# Editing a minibinder against a YdhG-like protein

The target is a YdhG-like domain-containing protein from Gammaproteobacteria.

Target sequence: MQSDIENKFDAYPADARQRLYEIRRLIFEMADELKLGVITEELKWGEASYCSKIGSPIRLDWKEKHPNQVSLFVHCQTQLMETYKELYADRLAFVGKREIQLPLSAPMPLTELRSCIAMALQYHQLKHLPLLGA

Starting binder: HNNLTPEEQEEIEEQIEEYRDEIMMYESMIMYLKYQLDQMKEDGSASRAAIREVKRRIRMNQMMLKAAKRKLARVEAKQ

Folding the sequences together gives this model.
């Protein structure tokens, strides 16, 4: 039986769907590597949301308005986006205070994205450290 | 709203995103505080005062979450 998130991703165009599943897999891989236990996966206002018990939520989506990219969103009131911009301004595309844009035409930036995901999944443990421990 | 200007619609949409972020912030903090409370109970070394303070913070965040959800609903009604 498919989840609500799988139903939503499966309705998107094939290239967007594939990229979203790749990022979803990466989130669960990072949670396992970091020994974080169960990730709460749920649909929040139409977007897939992922949170560990010690982290800040990550959201994933594709929007018809911007068909050639997917997005990873983080909570704008954390130190996450400002830290990401400090570390990766010349390697990742950011919009505003909460969005990383991931063009479908480019390879997934695994090194940078693993770092960003790890910081979000551990946020409450890292939030007192400069650059979230980077 | 059908008589909202494009500028007014953009302002409403930004308010919606801000309240959604606020809701997720309180939800994340409640999850973390409940995890802390469970660790304190398993460990058995935490004072009753420390446990009461974590429970108080959970209740405070639950109250703020409820308020944020109400604010979101009011802004959504303007669309």
């Amino acid at each position: 039986m498919q989840s609500d998130i799988e139903n939503k991703f499966d309705a998107y165009p094939a290239d967007a769907r594939q990229r979203l599943y790749e990022i979803r897999r990466l989130i669960f891989e990072m949670a396992d590597e970091l020994k974080l236990g169960v990730i709460t996966e749920e649909l929040k206002w139409g977007e897939a949301s992922y949170c560990s018990k010690i982290g800040s939520p990550i959201r994933l989506d594709w929007k018809e308005k911007h068909p050639n990219q997917v997005s990873l969103f983080v909570h704008c009131q954390t130190q996450l986006m400002e830290t990401y911009k400090e570390l990766y301004a010349d390697r990742l595309a950011f919009v505003g205070k909460r969005e990383i844009q991931l063009p479908l035409s480019a390879p997934m930036p695994l090194t940078e994205l693993r770092s960003c995901i790890a910081m979000a999944l551990q946020y409450h443990q890292l939030k007192h450290l400069p650059l979230l421990g980077a | 709203h059908n008589n909202l200007t494009p500028e007014e619609q953009e302002e409403i949409e930004e308010q919606i995103e801000e309240y959604r972020d606020e809701i997720m912030m309180y939800e994340s903090m409640i999850m973390y505080l409940k995890y802390q409370l469970d660790q304190m109970k398993e460990d058995g070394s935490a004072s009753r005062a420390a446990i009461r303070e974590v429970k108080r913070r959970i209740r405070m965040n639950q109250m703020m979450l409820k308020a944020a959800k109400r604010k979101l609903a009011r802004v959504e009604a303007k669309q």

All structures here were predicted, and every binding outcome was computed from their interfaces rather than measured.

## The first helix along target R98, W45 and H124

The first mutant was E14D+E17M+R20P+L72I. In the starting binder, the initial reference, both glutamates grazed target R98, while R20 and L72 rested on target W45. The combination was predicted to be very damaging. No reliable complex emerged, possibly because proline disrupted the helix.

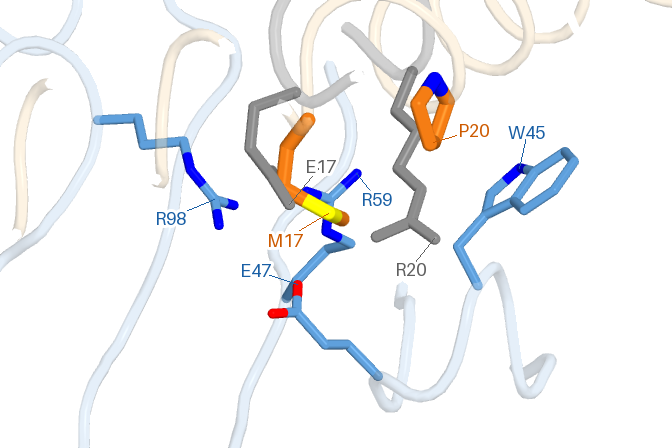
Binder edits E17M and R20P near target W45, R59 and R98, with old side chains gray, new ones orange and target residues blue. In every panel, a dashed line is a polar contact in that particular model; only those that persist from model to model count as bonds in the text.

E14Y+S28P+L72F included S28, which hydrogen-bonded to target H124 and the G55 backbone. Predicted binding was far weaker, with no dependable pose. Proline lacks serine's hydroxyl and fits poorly within a helix, so it was the main suspect.

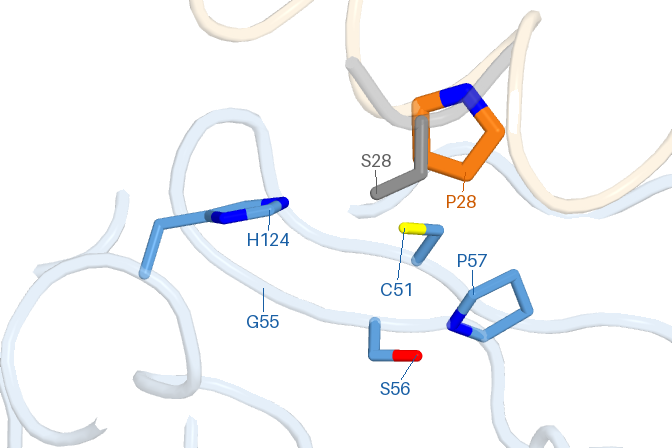
S28P beside target G55, P57 and H124.

R20F+D21E+I23V changed two residues lying on target W45, plus D21, which formed salt bridges with target R59 and R98. This was predicted to be severely damaging, and the binder's placement became uncertain. Glutamate keeps the charge but may reach too far.

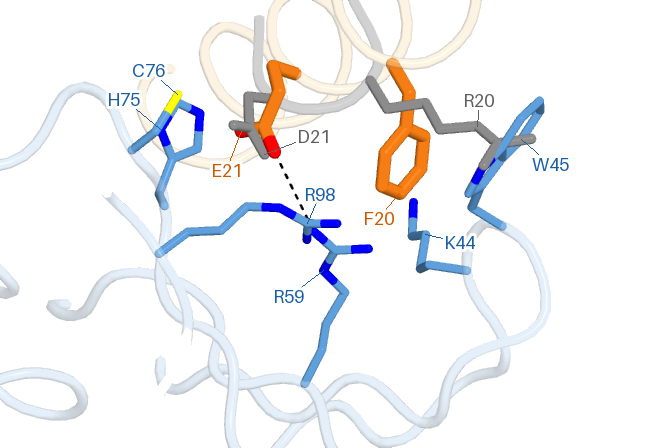
D21E and R20F near target W45, R59 and R98.

E17R+S28D+M31F+Y32F altered S28 again, along with E17 near the target arginines, M31 on target K53, and Y32 on target I54 and H124. Much weaker binding was predicted, without a credible pose. An arginine facing arginines could have been one cause.

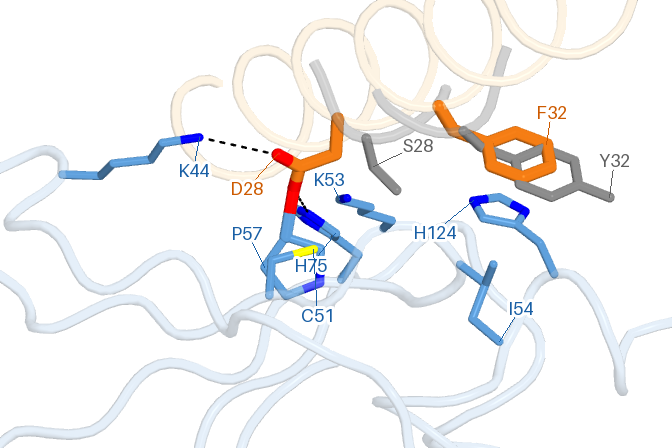
S28D and Y32F near target I54, P57 and H124.

## The basic patch and target W45

In E17L+E18D+E42K, E17 had only brushed target R59 and R98, and the other two had no stable contacts. The mutant was predicted to bind more tightly and became the reference. L17 lay against target R98, while D18 and the unchanged E14 formed salt bridges with target K97 and R98. Binder K42 made no lasting contact, so fuller engagement of this basic patch probably explained the gain.

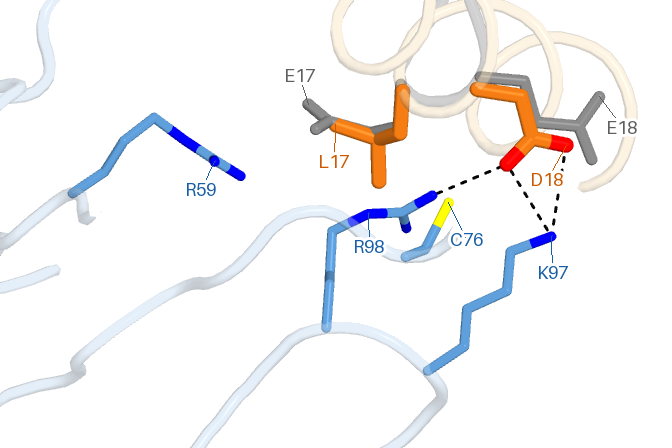
E18D and E17L beside target K97 and R98.

I23V+I51M+K71S+V75T paired I23, on target W45, with three second-helix positions lacking steady target contacts. It was predicted to be tolerated, about level with the reference, and was not kept. Valine still reached the tryptophan, suggesting that the extra carbon mattered little.

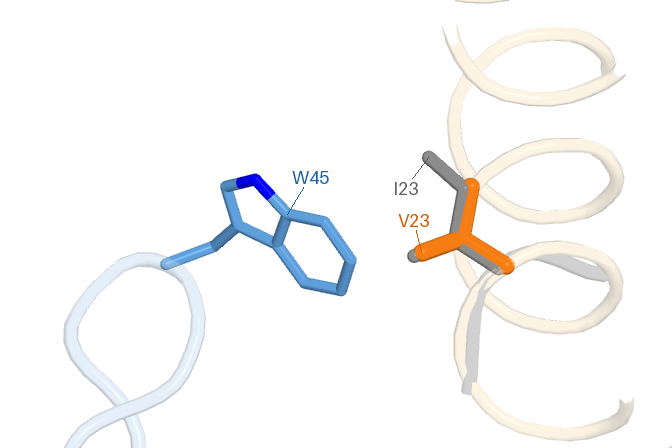
I23V beside target W45.

## From target K44 to K53 and I54

Before E27A+S28D+M29I+Y35F, E27 paired with target K44, S28 and M29 met target H124, and Y35 covered target K53 and I54. The prediction was for far weaker binding. The salt bridge and Y35's contacts vanished, I29 hardly reached the histidine, and D28 kept that hydrogen bond but lost the one to target G55. These losses likely added up.

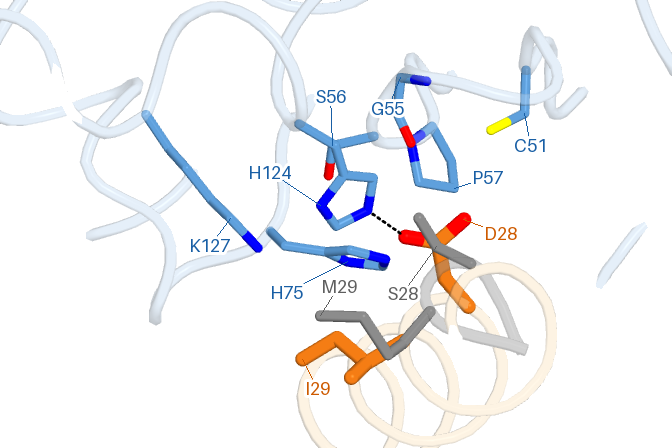
S28D and M29I near target G55, P57 and H124.

L17M+M24F+Y32H+Y35F changed L17 on target R98, both tyrosines on target I54, and M24, which lay among target K44, W45 and R59. The set was predicted to be highly damaging. Most contacts survived, so they explained little, though H32 traded target I54 for a hydrogen bond to the K53 backbone, and the rigid F24 may have fitted poorly.

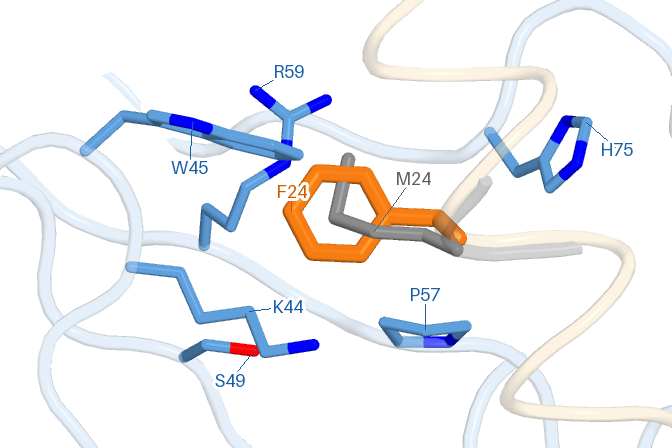
M24F among target K44, W45, P57 and R59.

## Around target R59, H75 and C76

L17E+R20F+D21N replaced the leucine on target R98, the arginine on target W45 and the aspartate bridging target R59 and R98. Binding was predicted to weaken drastically, and no convincing complex formed. Asparagine has aspartate's shape without its charge, which probably cost the salt bridges.

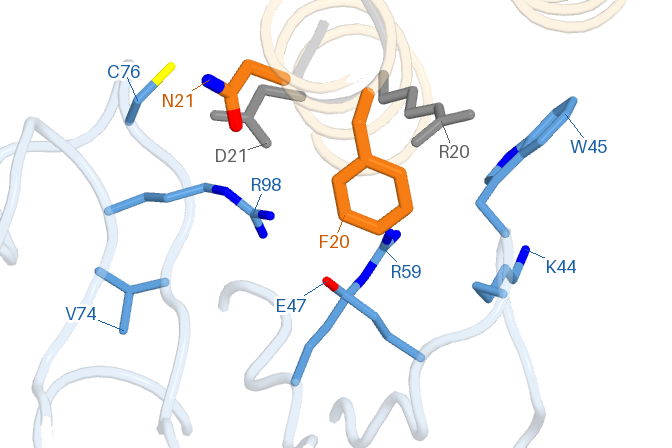
D21N and R20F near target W45, R59 and R98.

D21Y+E22T+I23V revisited that aspartate, together with E22, which skimmed target H75, and I23 on target W45. This was predicted to be very damaging. The binder took a different pose, with Y21 against target I54, H124 and Q125. Since I23V had been tolerated, losing D21 as an anchor was the likelier cause.

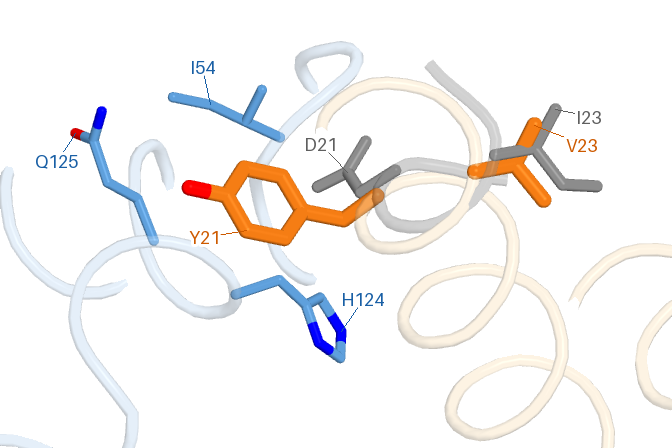
D21Y and I23V with target I54, H124 and Q125, the reference binder overlaid on the mutant's pose.

M25N+M31R+V54T+K69E changed M25 on target H75, M31 on target K53 and two residues without steady contacts. It was predicted to be advantageous and took over as the reference. N25 stayed on H75 and hydrogen-bonded to target Q77, while R31 still lay along K53. The new polar contact plausibly helped, although hydrogen bonds from D21 to target H75 and S28 to target G55 were lost, and no edit was tested alone.

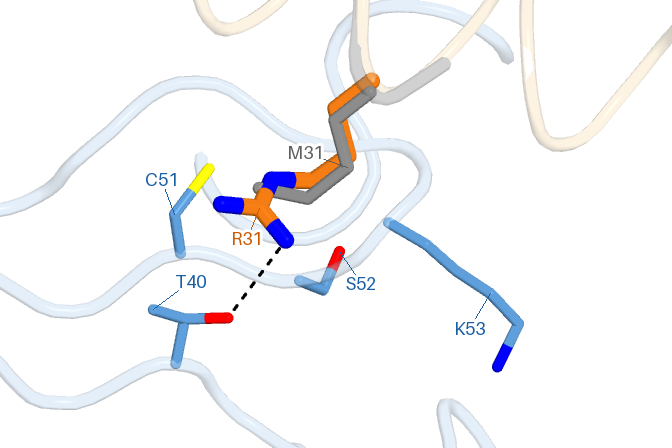
M31R beside target C51, S52 and K53.

D21S+E27H+Y32L took away the acids paired with target R98 and K44, and the ring on target I54 and H124. The mutant was predicted to bind far more weakly and found no trustworthy pose. Removing two acids from a basic surface was a likely reason.

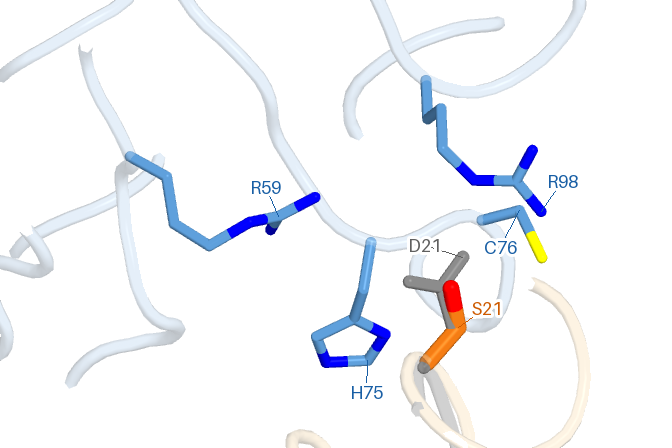
D21S near target R59, H75, C76 and R98, with the mutant laid onto the reference pose.

## Target K53, Q77 and H124

In L17M+R31D+Y35R, the old residues touched target R98, K53, and both K53 and I54, respectively. A large drop in binding was predicted. M17 kept its contact, but D31 made none, and R35 left I54 while hydrogen-bonding to the K53 backbone. Covering this loop seemed to matter more than offering its lysine an opposite charge.

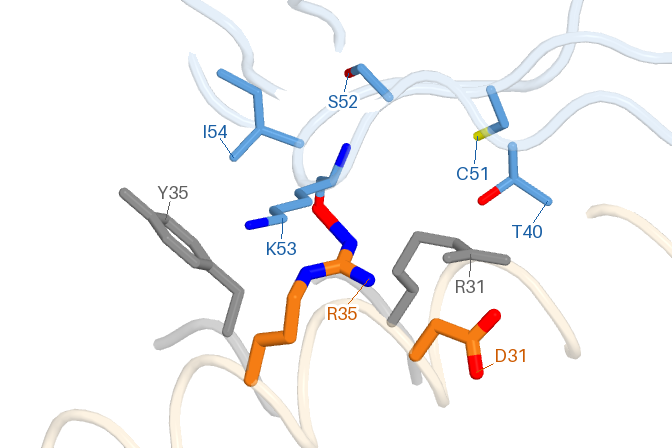
Y35R and R31D near target K53 and I54.

N25D+M29A+D43S altered the asparagine bonded to target Q77, the methionine on target H124 and an aspartate with no regular partner. It was predicted to bind more weakly. D25 hydrogen-bonded to target H75 but lost Q77, and A29 scarcely reached H124. Either loss could have been responsible.

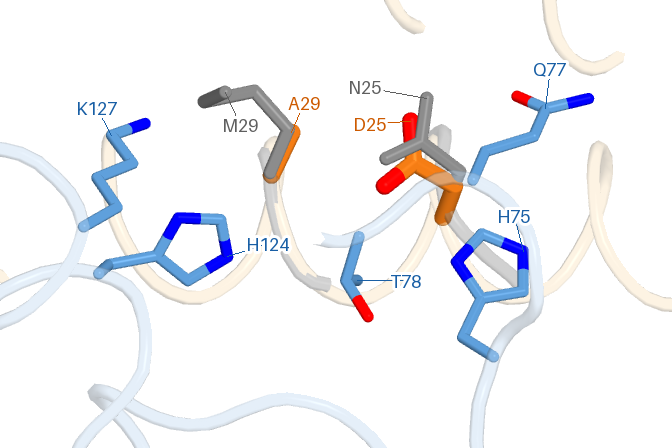
N25D and M29A near target H75, Q77 and H124.

## Target W45, P57 and their neighbours

I23V+M24L+Y26H involved I23 on target W45, M24 among target W45, P57, R59 and H75, and Y26, which had no steady contact. Tighter binding was predicted, making this the reference. The contacts stayed the same and so gave no explanation. Leucine may have filled the site with less flexibility than methionine, but Y26H could also have contributed.

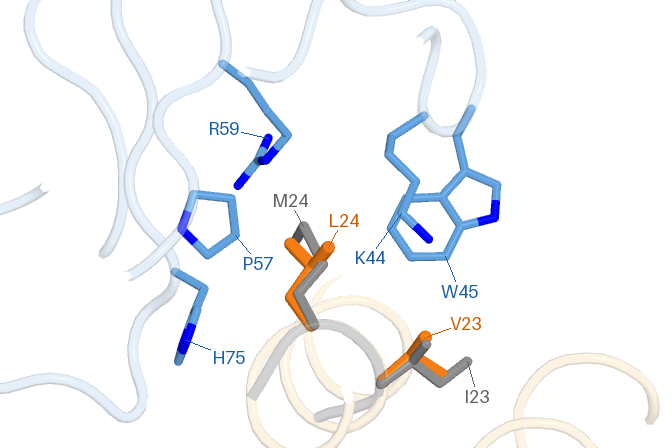
M24L and I23V near target W45, P57, R59 and H75.

R20I+N25I+S28W replaced R20 on target W45 and the residues hydrogen-bonded to target Q77 and H124. These edits were predicted to be strongly damaging. I20 still touched W45, but both hydrogen bonds disappeared. W28 settled on target C51 and P57, apparently displacing L24 from P57, and R31 shifted toward target E42 and the like-charged K44.

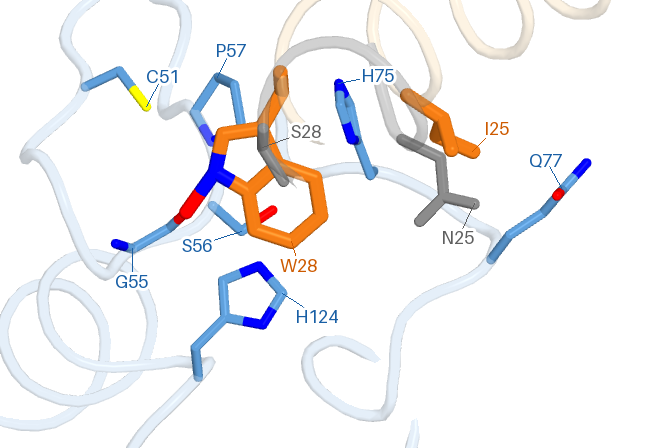
S28W and N25I near target C51, P57, Q77 and H124.

D21W+L24K+N25S+Y32S changed the aspartate between the target arginines, the leucine beside target R59, and the partners of target Q77 and I54. Predicted binding fell sharply, leaving no reliable pose. Removing an acid while adding a lysine near R59 was probably unfavorable.

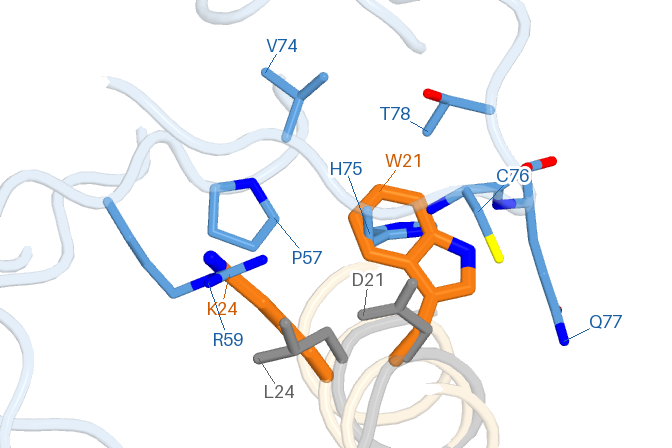
D21W and L24K near target P57, R59, H75 and C76, with the mutant laid onto the reference pose.

R20Y+E27W+R31V+Y35N altered residues contacting target W45, K44, C51, K53 and I54. It was predicted to be very damaging, with the complex left uncertain. Likely causes were the lost acid opposite K44 and shorter side chains over K53.

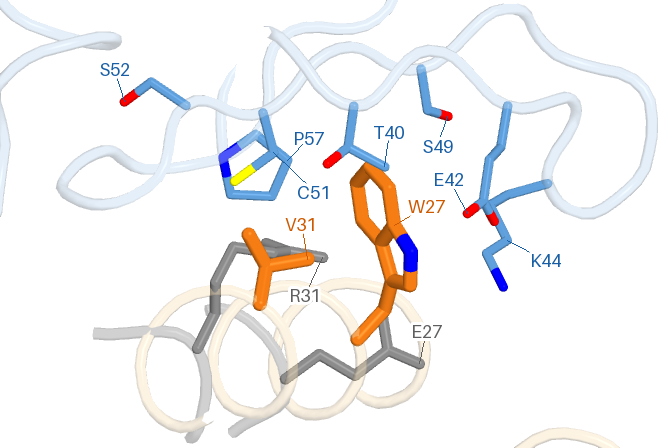
E27W and R31V near target E42, K44 and C51.

## What this target wants

The best design carried E17L+E18D+E42K, M25N+M31R+V54T+K69E and I23V+M24L+Y26H, and was predicted to bind far more tightly than the start.

Final sequence: HNNLTPEEQEEIEEQILDYRDEVLNHESMIRYLKYQLDQMKKDGSASRAAIRETKRRIRMNQMMLKAAERKLARVEAKQ

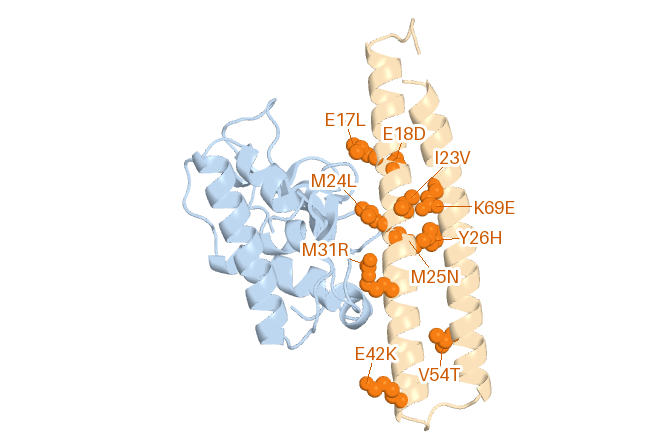
The final complex, with the target pale blue, the binder pale orange and side chains that differ from the start as orange spheres.

The predictions favor one helix carrying nearly the whole interface, with acids facing the target's basic residues: E14 and D18 for K97 and R98, D21 for R59 and R98, and E27 for K44. Every mutant that replaced D21 was predicted to be far weaker, even with glutamate.

They also favor side chains with nonpolar surface to pack: L17 on target R98, L24 between target W45 and P57, and R20, V23 and L72 on target W45. Further along, M29, R31, Y32 and Y35 covered target H124, K53 and I54. Small polar residues suited positions 25 and 28, with asparagine bonding to target Q77 and serine to target H124.

The predictions argue against prolines within the helix, bulky rings at 21, 24 or 28, lysine at 24, and replacing R20 or either contacting tyrosine. Because edits always came in groups, each single-position preference remains an inference.